Substitutions in a minibinder against a BolA-like protein

Target, a BolA-like protein: MNVGRPLANSMRKKISDALKPSVLEIVDESWQHAGHSGNPSGDASAETHFNVEIVSEMFEGLNQVKRQRKVYQLLEEEFNEKGLHALQMKTKTPEEYELSAKK

Starting binder, 78 residues: QLSEEEWERRKKRLRELVREGKEKGVDVLEVLQEFSAEYGYGPRFMMDILDVLDEPEDASEEEAIEIFQKRLREYESQ

Modelled complex:
Amino acid sequence: MNVGRPLANSMRKKISDALKPSVLEIVDESWQHAGHSGNPSGDASAETHFNVEIVSEMFEGLNQVKRQRKVYQLLEEEFNEKGLHALQMKTKTPEEYELSAKK
Amino acid sequence: QLSEEEWERRKKRLRELVREGKEKGVDVLEVLQEFSAEYGYGPRFMMDILDVLDEPEDASEEEAIEIFQKRLREYESQ
Repeated sequence: MNVGRPLANSMRKKISDALKPSVLEIVDESWQHAGHSGNPSGDASAETHFNVEIVSEMFEGLNQVKRQRKVYQLLEEEFNEKGLHALQMKTKTPEEYELSAKK
Repeated sequence: QLSEEEWERRKKRLRELVREGKEKGVDVLEVLQEFSAEYGYGPRFMMDILDVLDEPEDASEEEAIEIFQKRLREYESQ
């Protein structure tokens, strides 16, 4: 049961199951787009815009295009049927994540 | 459907977002996603862009922006 945050919970489950991430951060940014075409009602509780960071070994050997396609395809139901309107992503391997954390 | 004036305005906005993204070290695909969210271009449009960019070799940042603008112009001309 997805009480309170059904879209975010659905995304977390699907991403976790498919990508087994070592880091998964999901941030609802819908309030930043209030009154825009993606959130015309301006309702901050309307989960429509998310920023995610996904760190997974399964991204090894994949460029950013392939990584992001994989995530979009994984969340096709959320985009098509559940109101997910926009998704911004940071997709990294654990090695890339460790290098960025040292800066 | 877009006037030339509005099209030039959107191109200017995209350049601003690209510049801001470079300053923050943000991947160009994130910038394109932000632009699309701002103007209401949905996830299917973004998937179409990614399908075009899905080639054996990496697209450069400049190639990705150019393809995005070309497909956007085609999308808006329909």

The site combined a helical face of the target, running from Q64 to N80, with the neighboring strand from A86 to K90. It offered nonpolar surface at V65, Y72 and F79, amide groups at Q64 and Q68, and positive charges at K66, R69 and K90. The binder met it with helices 2 and 3 and their adjoining loops. Every structure and binding effect here was computed, reflecting a model's judgment of the interface rather than a measurement. Each candidate was compared with the baseline, the best design up to that point.

L53W, in binder helix 3, was predicted to be harmful. Leucine had rested against target V65, and with tryptophan the binder could not be placed reliably. The large ring may have been too bulky for that spot.

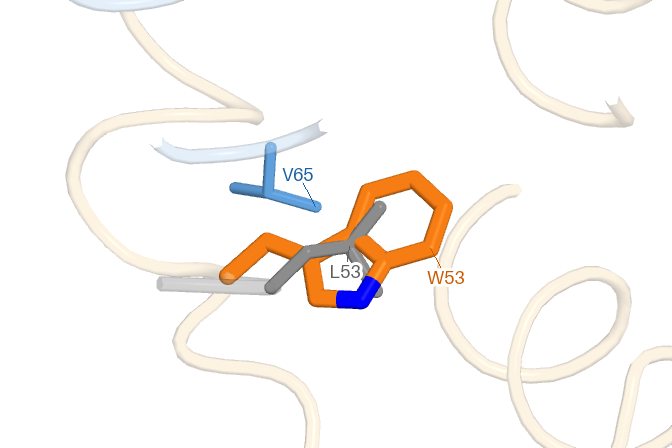
L53W beside target V65, with the old side chain in gray, the new one in orange and target residues in blue. Throughout, dashed lines are the polar contacts of just the one model drawn; only those that persist from model to model count as bonds in the text.

L53N also underperformed in silico. Asparagine is close to leucine in size but polar, and the binding arrangement again became uncertain. Taken with tryptophan, this suggested that target V65 needed a partner both nonpolar and suitably shaped.

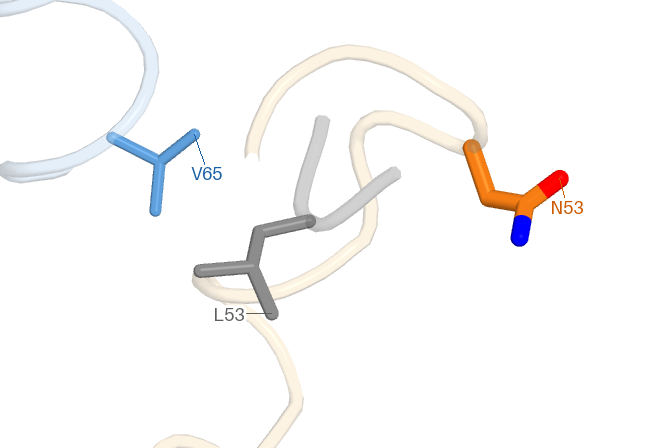
L53N laid onto the earlier design's pose, beside target V65.

The candidate with G40T, D51E and E57T was predicted to bind more weakly. The binder's loop residue G40 had grazed target S37 and H85, D51 in helix 3 had formed a salt bridge with target R69, and loop residue E57 had made no lasting contact. No dependable complex emerged. Lost glycine flexibility or a longer acid at 51 could have mattered, but the effects were inseparable.

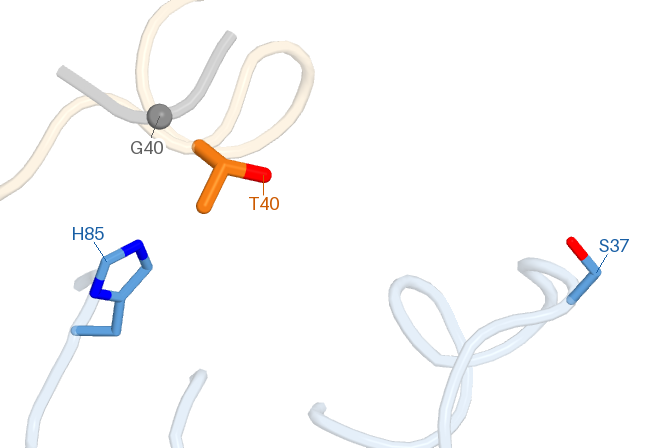
G40T with target S37 and H85.

A37L, P43E and E55N together were predicted to be harmful. Binder A37, in helix 2, had brushed target H33, H49 and A86, while P43 in helix 3 lay against target F79 and loop residue E55 had no regular partner. The candidate's placement was unreliable. A charge beside an aromatic ring was one plausible cost, though no substitution could be singled out.

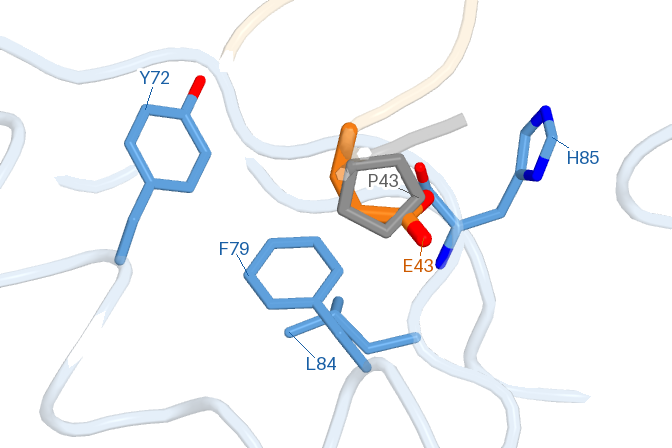
P43E with target Y72, F79, L84 and H85.

R44E, in helix 3, performed about as well as the baseline in silico. Arginine's hydrogen bond to target N80 disappeared with nothing in its place, as did the bond from binder D58 to target N63. Neither seemed essential here, and the baseline was kept.

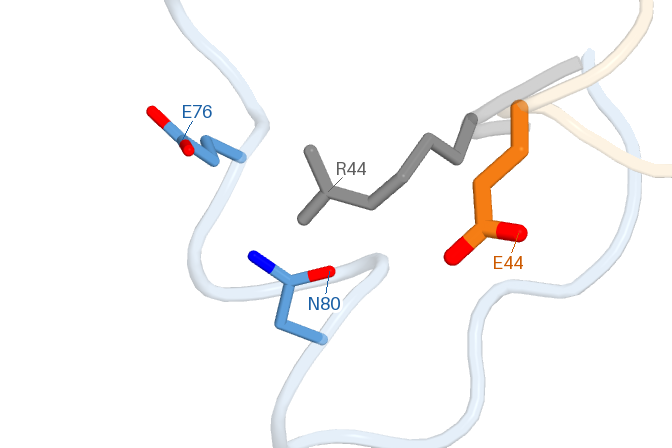
R44E with target E76 and N80.

D27N, in the loop before helix 2, was predicted to be harmless but no improvement. The neutral amide leaned on target Q64 just as the acid had, suggesting that this contact did not need a charge. Binder E30 lost its packing against target K90, and binder D58 its hydrogen bond to target N63.

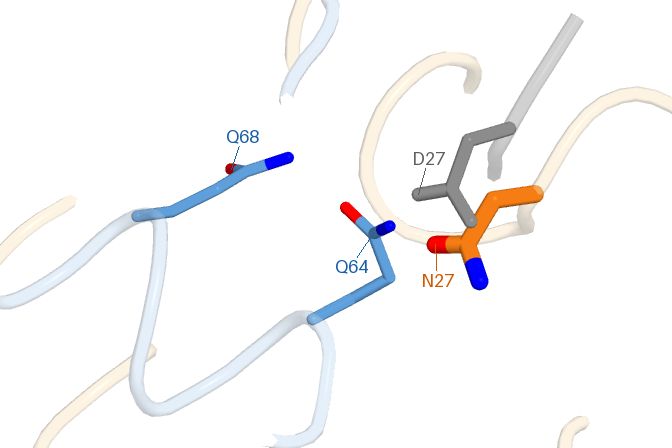
D27N with target Q64 and Q68.

L29T, in helix 2, outperformed the starting design in silico and became the baseline. Leucine had touched target Q64, V65 and Q68, whereas threonine hydrogen-bonded to Q68. A small hydroxyl-bearing side chain probably suited this amide-rich patch better. Elsewhere, binder P43 gained contact with target H85, while binder Q33 lost its hydrogen bond to target Y72.

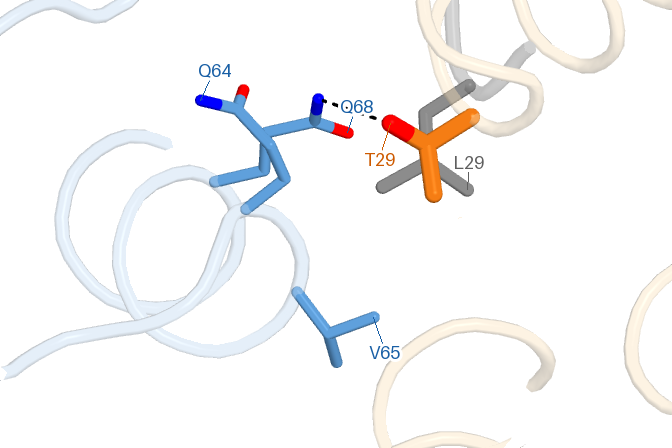
L29T with target Q64, V65 and Q68.

With D27K and D54Y, the binder was predicted to bind much more weakly. D27 had adjoined target Q64. D54, in the loop after helix 3, had lain against target V65 and R69 and formed salt bridges with K66 and R69. The complex could no longer be modelled with confidence. Losing those bridges was a likely cause, although the new lysine may have contributed.

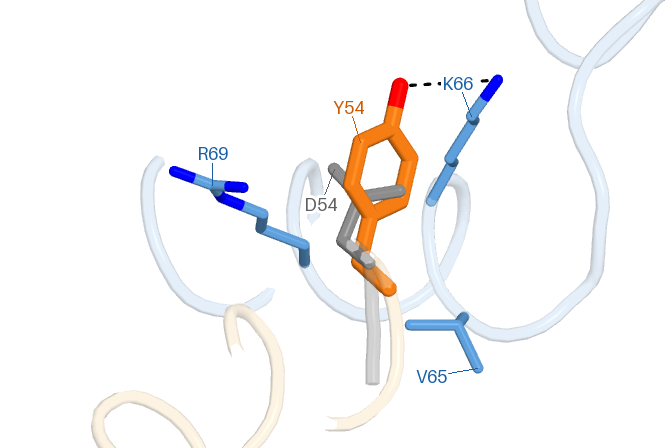
D54Y with target V65, K66 and R69.

D54F alone was predicted to be very harmful. Phenylalanine could not supply the negative charge that had paired with target K66 and R69, and no trustworthy arrangement was found. Both aromatic replacements thus pointed to a need for a small acid at binder position 54.

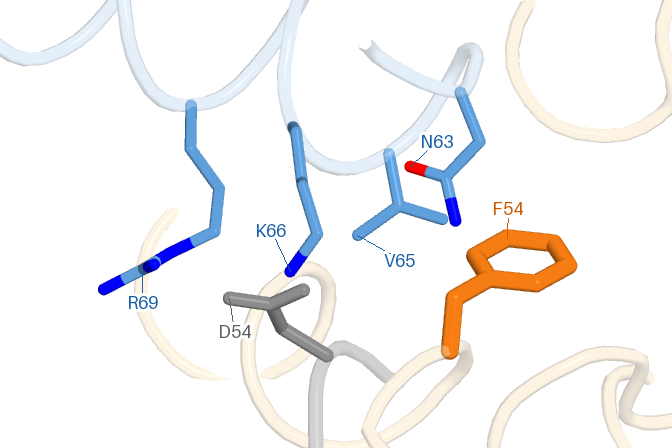
D54F laid onto the earlier design's pose, with target N63, V65, K66 and R69.

Q33E, in helix 2, left predicted binding about the same and was not kept. Glutamate traded glutamine's hydrogen bond to target Q68 for one to Y72, and added packing against Y72 and M89. It preserved the contact with target Q88 and the hydrogen bond to the M89 backbone. The exchange seemed roughly even.

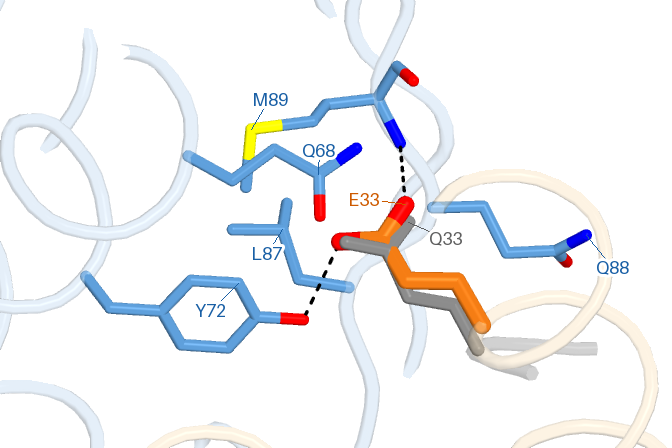
Q33E with target Q68, Y72, L87, Q88 and M89.

D27H with M47L outperformed the baseline by a wide margin in silico, and both were carried forward. Histidine kept the loop's contact with target Q64. In helix 3, methionine had reached only target Y72, while leucine also met R69 and Q73. Binder Q33 settled against target Y72 and binder R44 formed a salt bridge with target E76, though binder D54 drew away from target V65. The branched leucine may have fitted the target helix more snugly, but the credit belonged to the pair.

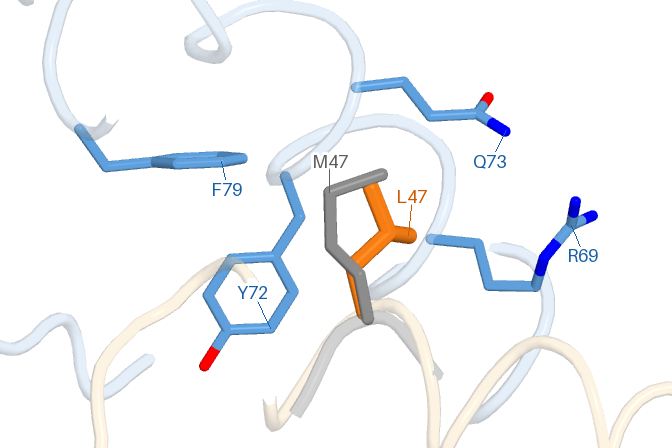
M47L with target R69, Y72, Q73 and F79.

P43W, in helix 3, was predicted to weaken binding greatly. Proline had nestled among target Y72, F79, H85 and A86. Tryptophan kept Y72 and F79 and reached N80, but gave up H85 and A86, and binder L47 lost touch with target Y72. The recess probably favored a compact nonpolar residue, which also fitted the earlier result involving glutamate.

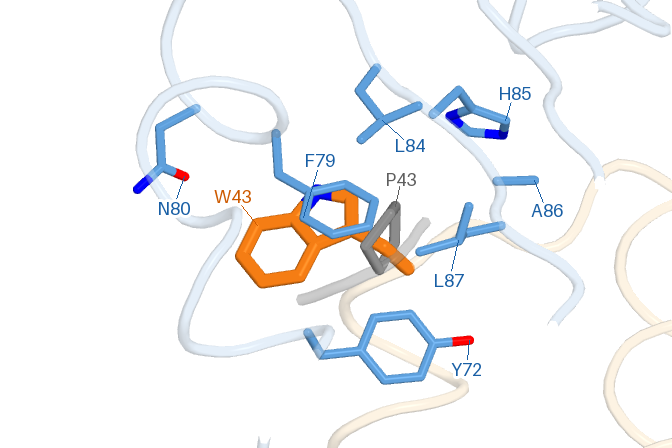
P43W with target Y72, F79, N80, L84, H85, A86 and L87.

L50H, in helix 3, underperformed in silico. Histidine retained leucine's neighbors, target V65, Q68, R69 and Y72, and added a hydrogen bond to Q68. Binder Q33 switched from packing against target Y72 to hydrogen bonding with it. The contacts alone did not explain the decline, but burying a polar ring may have cost more than the new bonds returned.

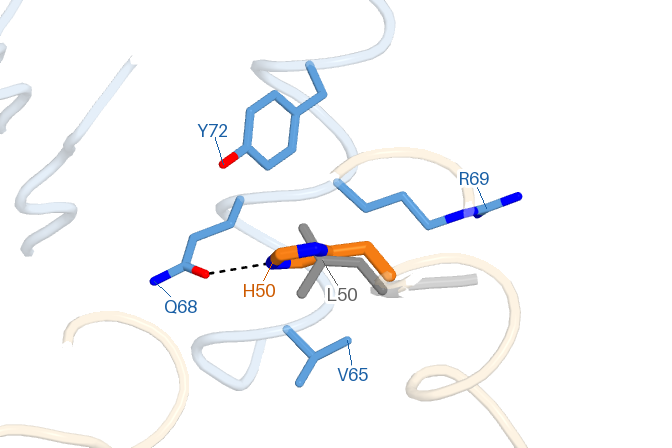
L50H with target V65, Q68, R69 and Y72.

M46R and L53I, both in helix 3, were together predicted to be very harmful. Methionine had covered target Y72 and leucine target V65, and without them the binder's position was unresolved. Arginine brought charge to a nonpolar contact, and isoleucine branches nearer the backbone than leucine. Either might have been responsible.

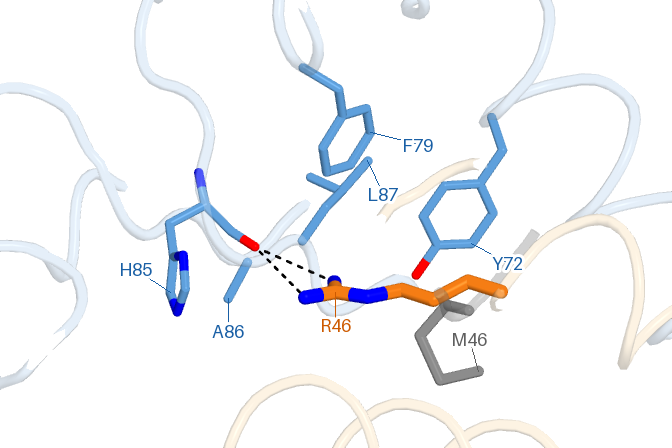
M46R with target Y72, F79, H85, A86 and L87.

The candidate combining V26E, Q33E and A37V was predicted to bind more tightly and became the baseline. Loop position 26, previously without a consistent partner, formed a salt bridge with target K90. Binder E33 added a hydrogen bond to target Y72 while keeping those to Q68 and the M89 backbone. Binder V37 reached target A86 as well as Q88, which alanine had already touched. Binder T29 also gained a backbone hydrogen bond with target Q68. Since Q33E had been neutral on an earlier baseline, the gain may have come from the other substitutions or from the combination.

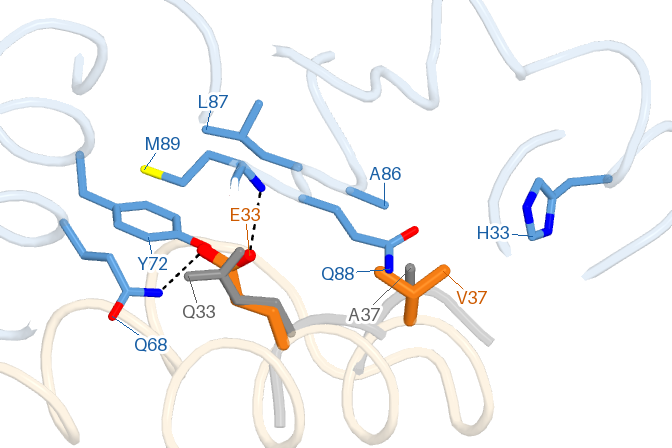
Q33E and A37V with target H33, Q68, Y72, A86, L87, Q88 and M89.

R71E, in helix 4, was predicted to be harmless, and the baseline stood. Neither side chain engaged the target, which probably explained why reversing the charge mattered so little.

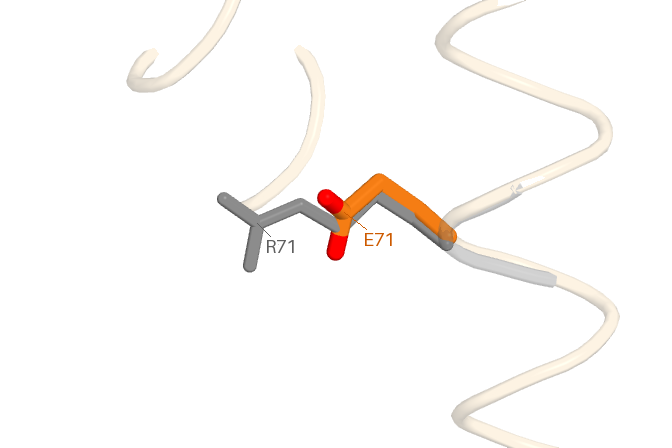
R71E, with no target residue near enough to draw.

V28I in helix 2, with K70R and R71E in helix 4, roughly matched the baseline in silico and was not adopted. All three positions stayed clear of the target before and after. The backbone hydrogen bond between binder T29 and target Q68 was lost without apparent cost.

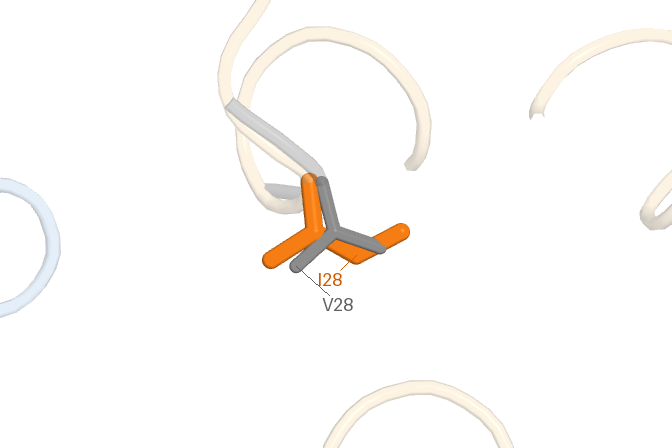
V28I, with no target residue near enough to draw.

E34A, in helix 2, made little predicted difference and was not kept. Glutamate and alanine each only skimmed target Q88, so the acid appeared dispensable. Binder T29 again lost its backbone hydrogen bond with target Q68.

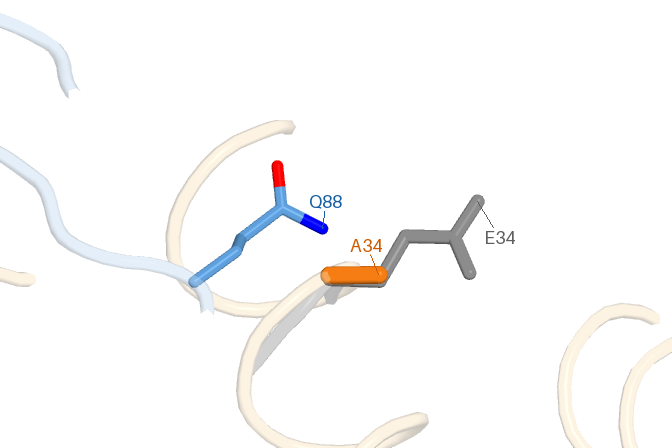
E34A with target Q88.

The best design carried V26E, D27H, L29T, Q33E, A37V and M47L. It far outperformed the start in silico, with a confidently predicted interface.

Final binder: QLSEEEWERRKKRLRELVREGKEKGEHVTEVLEEFSVEYGYGPRFMLDILDVLDEPEDASEEEAIEIFQKRLREYESQ

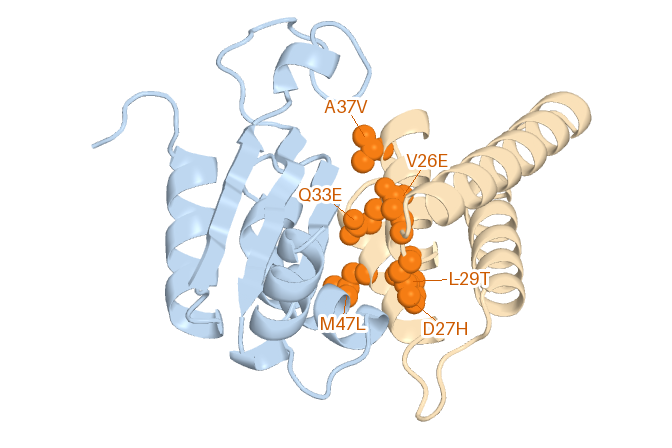
The final complex, with the target in pale blue, the binder in pale orange and side chains that differ from the start as orange spheres.

The predictions favored a nonpolar helix 3 laid across target V65, Y72 and F79, with compact proline at binder position 43, methionine at 46 and leucines at 47, 50 and 53. Around it they favored acids facing the target's positive charges: binder D54 above all, against K66 and R69, with D51 against R69 and E26 and E30 against K90. On helix 2 they favored a small hydrogen-bonding residue at 29 for target Q68, and glutamine or glutamate at 33 for Q68, Y72 and the M89 backbone. Binder H27, V37 and L47, like E26, were supported only as parts of combinations. The changes to avoid were tryptophan at 43 or 53, polar residues at 50 or 53, and an aromatic ring in place of D54. The substitutions tried at peripheral binder positions 28, 34, 70 and 71 offered no predicted gain.